The target, a 2',5' RNA ligase family protein from Planococcaceae, presents a site with two kinds of chemistry side by side. A strand offers backbone groups for hydrogen bonding, while nearby helices and loops expose aromatic and aliphatic side chains. A binder has to cover this oily surface without leaving polar groups cut off from both water and a partner.

Target sequence: MQAIVLRFDYQSSGAIENLQNQAKTVSINPNQIFPPHITLQTYTQAHPLELKKAVESWAESFQQLPLSFDSLGFFKQQGSFFLAPVFTKSLAELHRAVNLSTREFSGQNRYYLPDHWVPHATVINNIAPPFWGPLFARLTLEFTPFQGKGIALECWSIRQQKAQTEWCIFLGE

Starting minibinder, 73 residues: MEFFEFNAADLIKMLTTDPEFKKKVEYFEFVDDDELEIHFKDGRVVIFLFFGERDFVLVVRRDGSVPYFPSSN

A model of the two together, with the target as the first chain:
Amino acid sequence: MQAIVLRFDYQSSGAIENLQNQAKTVSINPNQIFPPHITLQTYTQAHPLELKKAVESWAESFQQLPLSFDSLGFFKQQGSFFLAPVFTKSLAELHRAVNLSTREFSGQNRYYLPDHWVPHATVINNIAPPFWGPLFARLTLEFTPFQGKGIALECWSIRQQKAQTEWCIFLGE
Amino acid sequence: MEFFEFNAADLIKMLTTDPEFKKKVEYFEFVDDDELEIHFKDGRVVIFLFFGERDFVLVVRRDGSVPYFPSSN
Repeated sequence: MQAIVLRFDYQSSGAIENLQNQAKTVSINPNQIFPPHITLQTYTQAHPLELKKAVESWAESFQQLPLSFDSLGFFKQQGSFFLAPVFTKSLAELHRAVNLSTREFSGQNRYYLPDHWVPHATVINNIAPPFWGPLFARLTLEFTPFQGKGIALECWSIRQQKAQTEWCIFLGE
Repeated sequence: MEFFEFNAADLIKMLTTDPEFKKKVEYFEFVDDDELEIHFKDGRVVIFLFFGERDFVLVVRRDGSVPYFPSSN
């Protein structure tokens, strides 16, 4: 599986990693922790260099975007806790541009299409119901909204719940 | 699967059984079926928004921005 993800400035990534570490102290066994990111789309089997060609014509000219992480969120069916960014016009435009440029690639996830997308940065996932309460309590108390930047697009190959970076394109300053 | 129901009453029960959270909460207020307000002793107010159609919950600060999400249709 491949993904195109938005990566953040160093300080924002550090803030999310801190919350990820706190969430681990409450839970028994988090399955995997990916580097802090927002997933823009996934593909069941896409060639990384063809994905790069699809976006590289515009990506370096797309200005780095301000991000505001204002909310904690939870997906019940996945047992996933996340930070929700403010859904700005620039974030929506970046997401739409990635999906439009890669629309011919097969195996796209419908939850990452513009009509279904809930933008999120995962803190911890696959949490069993007995730990939902303690995690809600801890994260509600510990989370303070913060601001940062989306600075780069990365392509990941995900195998056996591990991500390998295939390429990185920095957005325009 | 969906053998576990998760609603505002379940969430209050989960939160109030946490000793550190319980110490800091002053009271809860139901605004409507999809919104629970939590008032902390230190003056913070957080709002739990239940999006039952999309099966997720947001926790927002009352003094913060309300998130916008695209329609599912």

All structures and binding effects here are computed, and only experiment could confirm them. Each candidate is made from the best design so far, called the reference, and compared with it. All mutations are in the binder.

## Candidate 1: position 56

F to L at position 56, in strand 4, is predicted to be beneficial. The phenylalanine lies against target F75 and V118, whereas the leucine sits between F75 and F82. Binder L58 loses its contact with F82, while binder F48 and P67 reach target T140 and S71, respectively. A smaller, branched hydrophobe may fit better among these rings. L56 is carried forward.

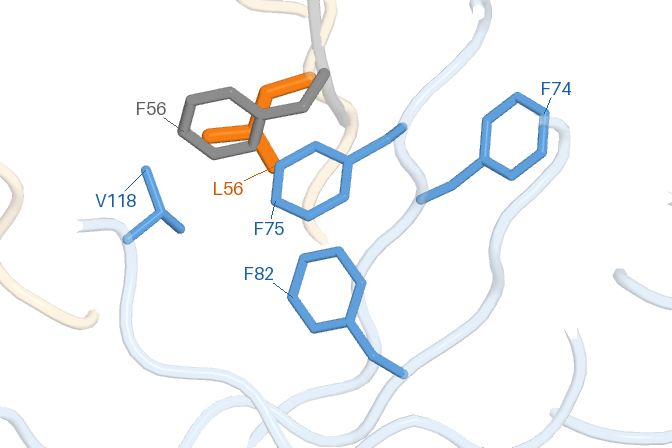
F to L at position 56, with the old side chain in gray, the new one in orange, and target F74, F75, F82 and V118 in blue. Throughout, dashed lines are the polar contacts of just the one model drawn; the description keeps to bonds found in a majority of the models.

## Candidate 2: position 46

With V to Q at position 46, in strand 3, the candidate is predicted to bind more weakly. Valine rests against target T140, but glutamine only grazes it, and binder F48 also loses touch with T140. The flexible, polar side chain probably supports this patch less well than a compact one that favors strands. V46 stays.

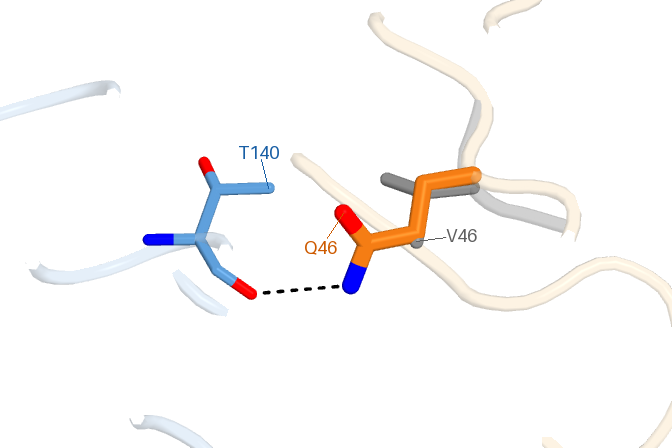
V to Q at position 46, beside target T140.

## Candidate 3: positions 14 and 18

M to R at position 14 and D to V at position 18 are together predicted to be beneficial. In helix 1, the methionine's contact with target G133 gives way to a hydrogen bond from arginine to the backbone of target P129. In the following loop, valine keeps the aspartate's contact with target A137 and adds P134. Binder F48 loses target T140.

The gain could come from the hydrogen bond, from matching a nonpolar side chain to proline and alanine, or from both. Both mutations enter the reference.

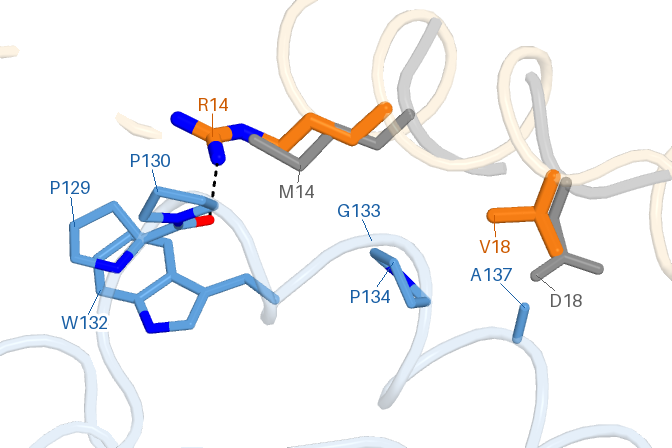
M to R at position 14 and D to V at position 18, with target P129, G133, P134 and A137.

## Candidate 4: position 48

F to R at position 48, in strand 3, is predicted to be strongly deleterious. In the reference, the ring meets target F136. The candidate cannot be placed reliably on the target, so its contacts are unknown, but a charge is plausibly costly in such hydrophobic surroundings. F48 is retained.

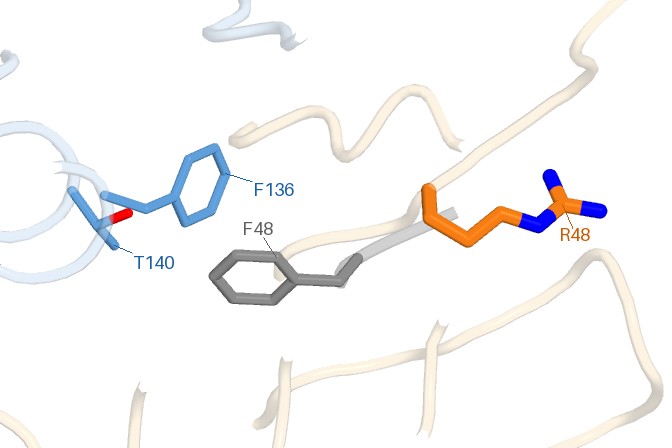
F to R at position 48, near target F136 and T140.

## Candidate 5: position 60

The candidate with V to Y at position 60, in strand 4, is predicted to bind more tightly. Valine only brushes target S71, and tyrosine makes similarly faint contact with D70 and S71. Elsewhere, binder L58 regains target F82 and binder F21 loses T140. Binder D55 exchanges hydrogen bonds to the backbone of target K76 and Q77 for a new one to Q77, although its own backbone stays paired with K76.

The tyrosine's contacts do little to explain the gain, which may be indirect. Y60 joins the reference.

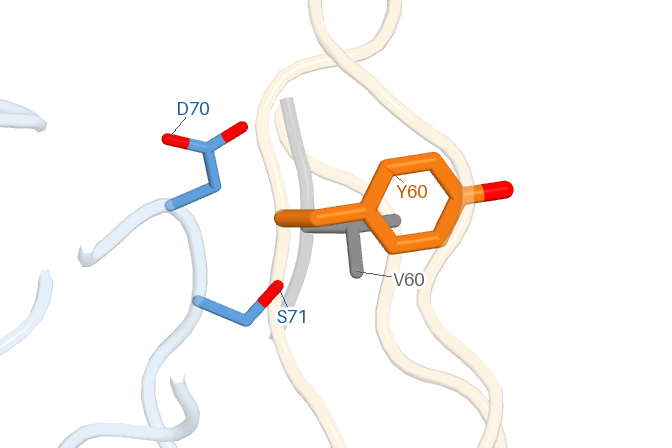
V to Y at position 60, alongside target D70 and S71.

## Candidate 6: positions 20 and 57

E to R at position 20, combined with V to N at position 57, is predicted to weaken binding greatly. In the reference, E20 in helix 2 forms a salt bridge with target R138. V57 in strand 4 pairs its backbone with target F74 and lays its side chain against F74 and F136.

No dependable binding geometry emerges for the candidate. Arginine could repel R138, and asparagine could disturb the strand or its aromatic surroundings, but the two effects cannot be separated. Neither mutation is kept.

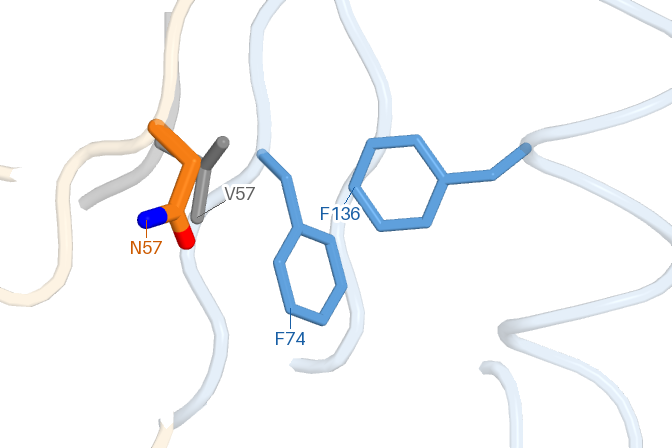
V to N at position 57, with target F74 and F136.

## Candidate 7: position 48

F to L at position 48 is predicted to be highly deleterious. Leucine has no lasting contact with the target, so the contact with F136 disappears, and binder F40 loses target T140. Since arginine and leucine both fare badly, the position seems to need the reach or flat shape of the ring, beyond simply being hydrophobic. The reference is unchanged.

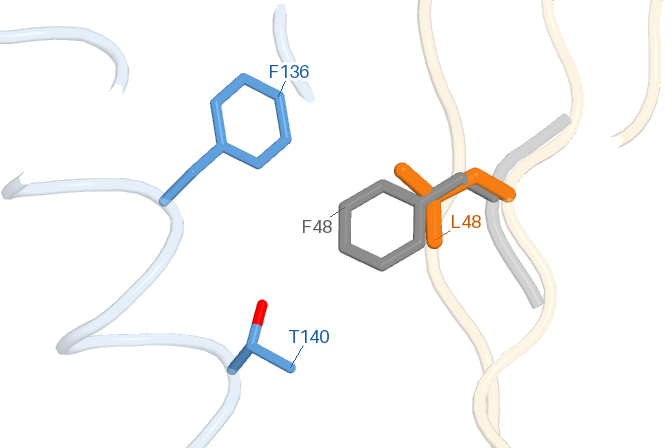
F to L at position 48, near target F136 and T140.

## Candidate 8: position 11

After L to F at position 11, in helix 1, the design is predicted to bind much more weakly. Both side chains touch target F136, while target T140 gains binder F21 and loses binder F40. These small shifts do not explain so large a drop, though the ring may crowd neighboring side chains. L11 stays.

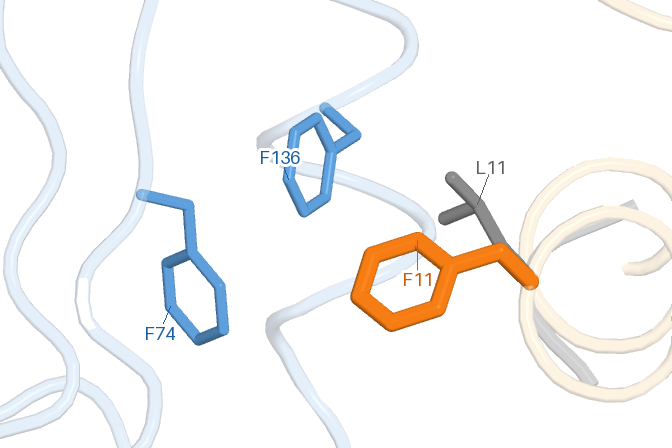
L to F at position 11, with target F74 and F136.

## Candidate 9: positions 6 and 55

The pair F to L at position 6 and D to E at position 55 is predicted to be deleterious. From its loop, F6 spans target F74, K76, W132 and F136, of which leucine reaches only F74. In strand 4, glutamate preserves the backbone pairing with target K76 and adds a salt bridge to it, but gives up the aspartate's contact and hydrogen bond with Q77. Binder F21 gains target T140, and binder P70 loses F87.

Reduced aromatic coverage is a plausible cause, although either mutation could be responsible. Both are dropped.

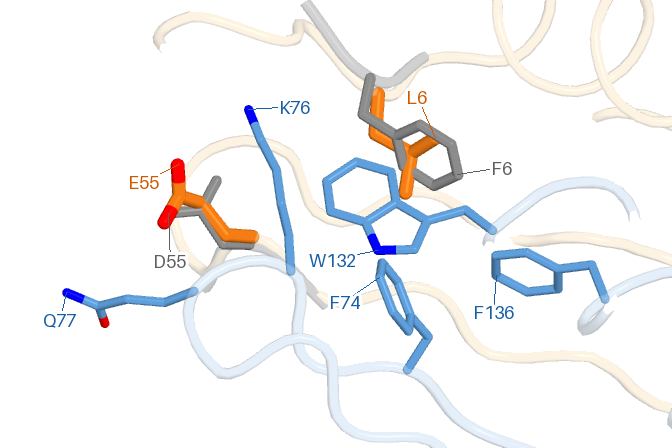
F to L at position 6 and D to E at position 55, among target F74, K76, Q77, W132 and F136.

## Candidate 10: position 15

Much weaker binding is predicted for L to F at position 15, in helix 1. Leucine lies against target F136 and A137, while phenylalanine keeps F136 and trades A137 for G133. Binder F21 and V59 gain target T140 and F136, respectively, so added contacts do not guarantee improvement. The larger ring may upset how the binder's helix seats against the target's. L15 is retained.

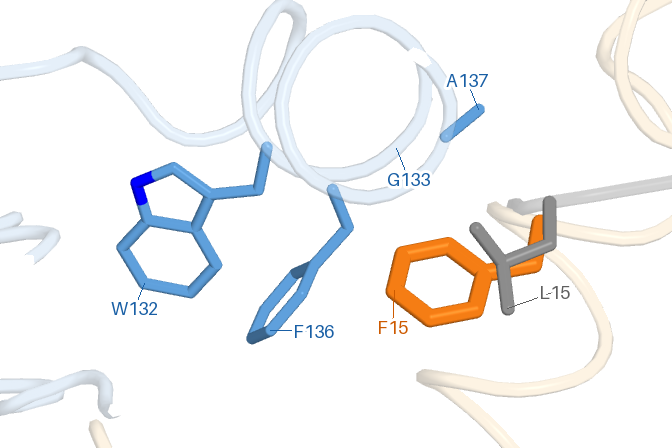
L to F at position 15, facing target W132, G133, F136 and A137.

## Candidate 11: positions 44 and 68

R to K at position 44 with Y to H at position 68 is predicted to be neutral. In strand 3, lysine skims target T140 and L141 just as arginine does, and in the loop histidine preserves the tyrosine's contact with target F87. Binder F21 gains target T140, and binder R61 forms a hydrogen bond to the backbone of target F143. Keeping a long cation and a ring may be enough to maintain the fit. Neither mutation is adopted.

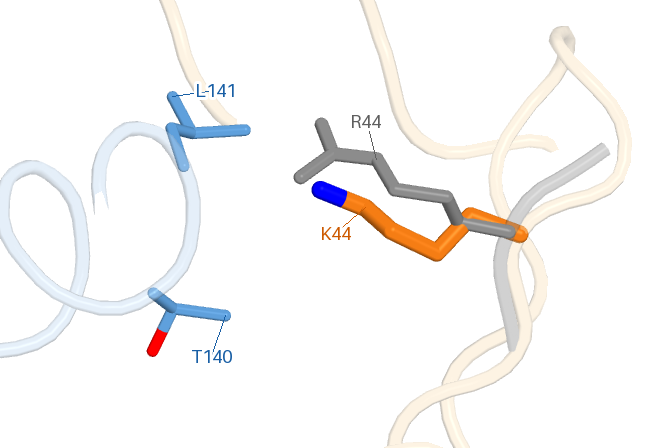
R to K at position 44, beside target T140 and L141.

## Candidate 12: position 18

V to I at position 18 leaves predicted binding about the same. Isoleucine keeps target P134 and A137 and extends to G133. Binder R14 also reaches G133, and binder F21 and F48 reach target T140. The extra contact brings no clear benefit, suggesting that valine already covers the useful surface. V18 stays.

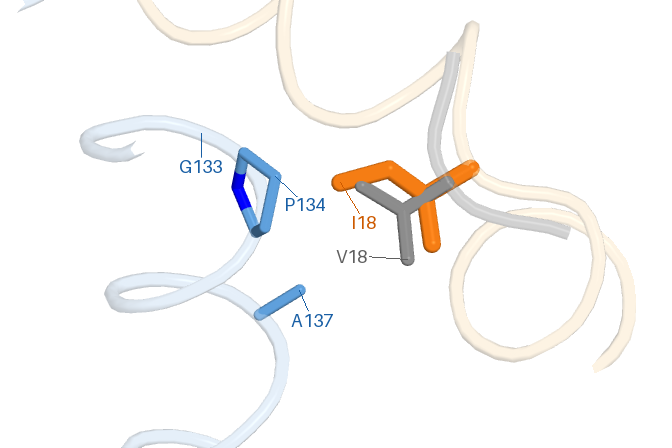
V to I at position 18, with target G133, P134 and A137.

## Candidate 13: position 44

R to V at position 44 is predicted to be deleterious. Arginine's light touch on target T140 and L141 disappears, and valine finds no stable partner on the target. Binder D55 loses its hydrogen bond to target Q77, although binder F21 and V59 gain T140 and F136, respectively. Given that lysine is tolerated in candidate 11, length or positive charge may matter here. The reference keeps R44.

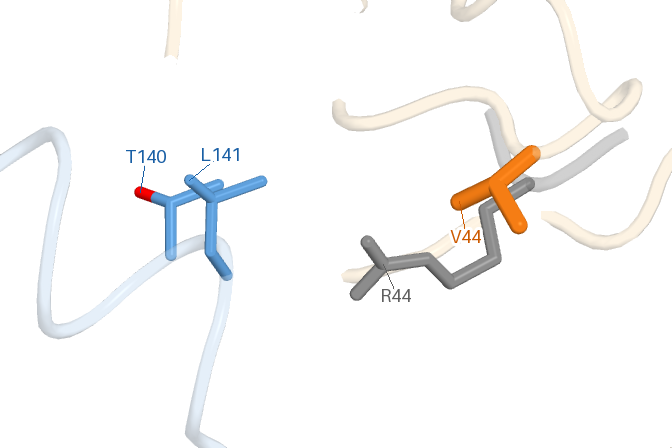
R to V at position 44, beside target T140 and L141.

## Candidate 14: position 21

With F to Y at position 21, in helix 2, the candidate is predicted to bind far more weakly. F21 nestles against target A137 and L141, whereas the tyrosine variant's placement is too uncertain to assign contacts. The only addition is a hydroxyl, which may lack room or a hydrogen-bond partner in this nonpolar spot. F21 is retained.

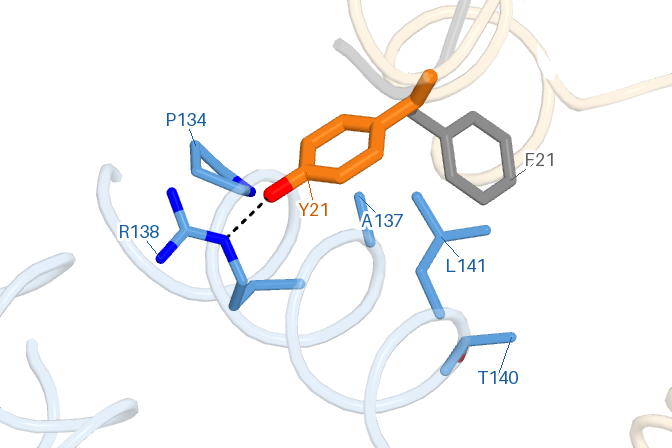
F to Y at position 21, near target P134, A137, R138, T140 and L141.

## Candidate 15: position 63

D to G at position 63, in the loop after strand 4, is predicted to be beneficial. Neither residue makes sustained contact with the target. Elsewhere, binder F21, R54 and Y68 gain target T140, Y111 and P119, respectively, while binder P70 loses F87. The effect is presumably indirect, through glycine's backbone freedom or the removal of a charge. G63 is carried forward.

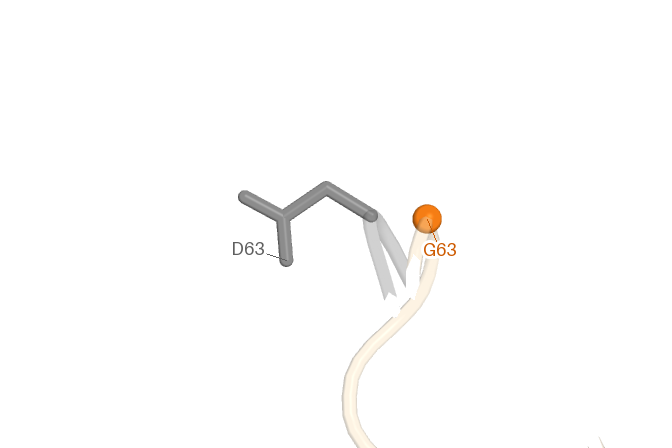
D to G at position 63, with no target residue close enough to be drawn.

## The final reference

Candidate 15 is the best design overall and carries R14, V18, L56, Y60 and G63. It is predicted to bind much more tightly than the start, and its interface is modelled with confidence.

Final sequence: MEFFEFNAADLIKRLTTVPEFKKKVEYFEFVDDDELEIHFKDGRVVIFLFFGERDLVLVYRRGGSVPYFPSSN

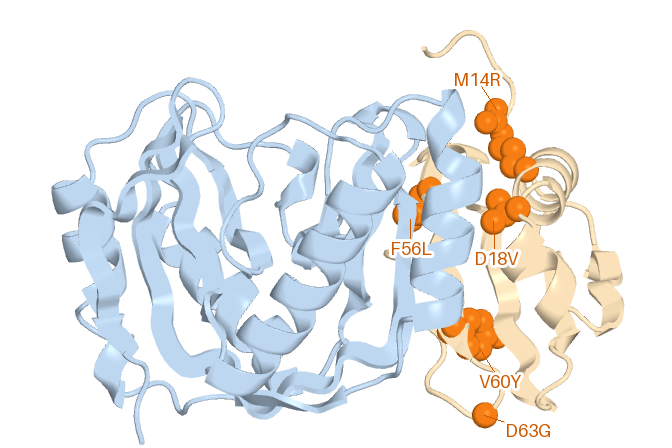
The whole final complex, with the target in pale blue, the binder in pale orange, and side chains that differ from the start as orange spheres.

## What this target wants

The predictions favor a paired strand beside a closely fitted hydrophobic cluster. Binder D55, V57 and V59 form backbone hydrogen bonds with target K76, F74 and L72. Along this strand, leucine is preferred to phenylalanine at position 56, facing target F75 and F82.

Around target F136, the favored arrangement has phenylalanines at binder positions 6 and 48, leucines at 11 and 15, and valine at 57, though the evidence for 6 and 57 comes from paired mutations. Binder F21 and V46 extend the cover toward target T140 and L141. A branched hydrophobe at 18 is favored in combination with arginine at 14, as is a long cation at 44. Tyrosine at 60 and glycine at 63 appear to help with little or no direct contact.

The predictions argue against placing polar or charged groups in the hydrophobic cluster, even a single hydroxyl at 21. They also disfavor enlarging L11 or L15 to phenylalanine, or shrinking F48 to leucine, so each hydrophobic side chain needs a size and shape suited to its position.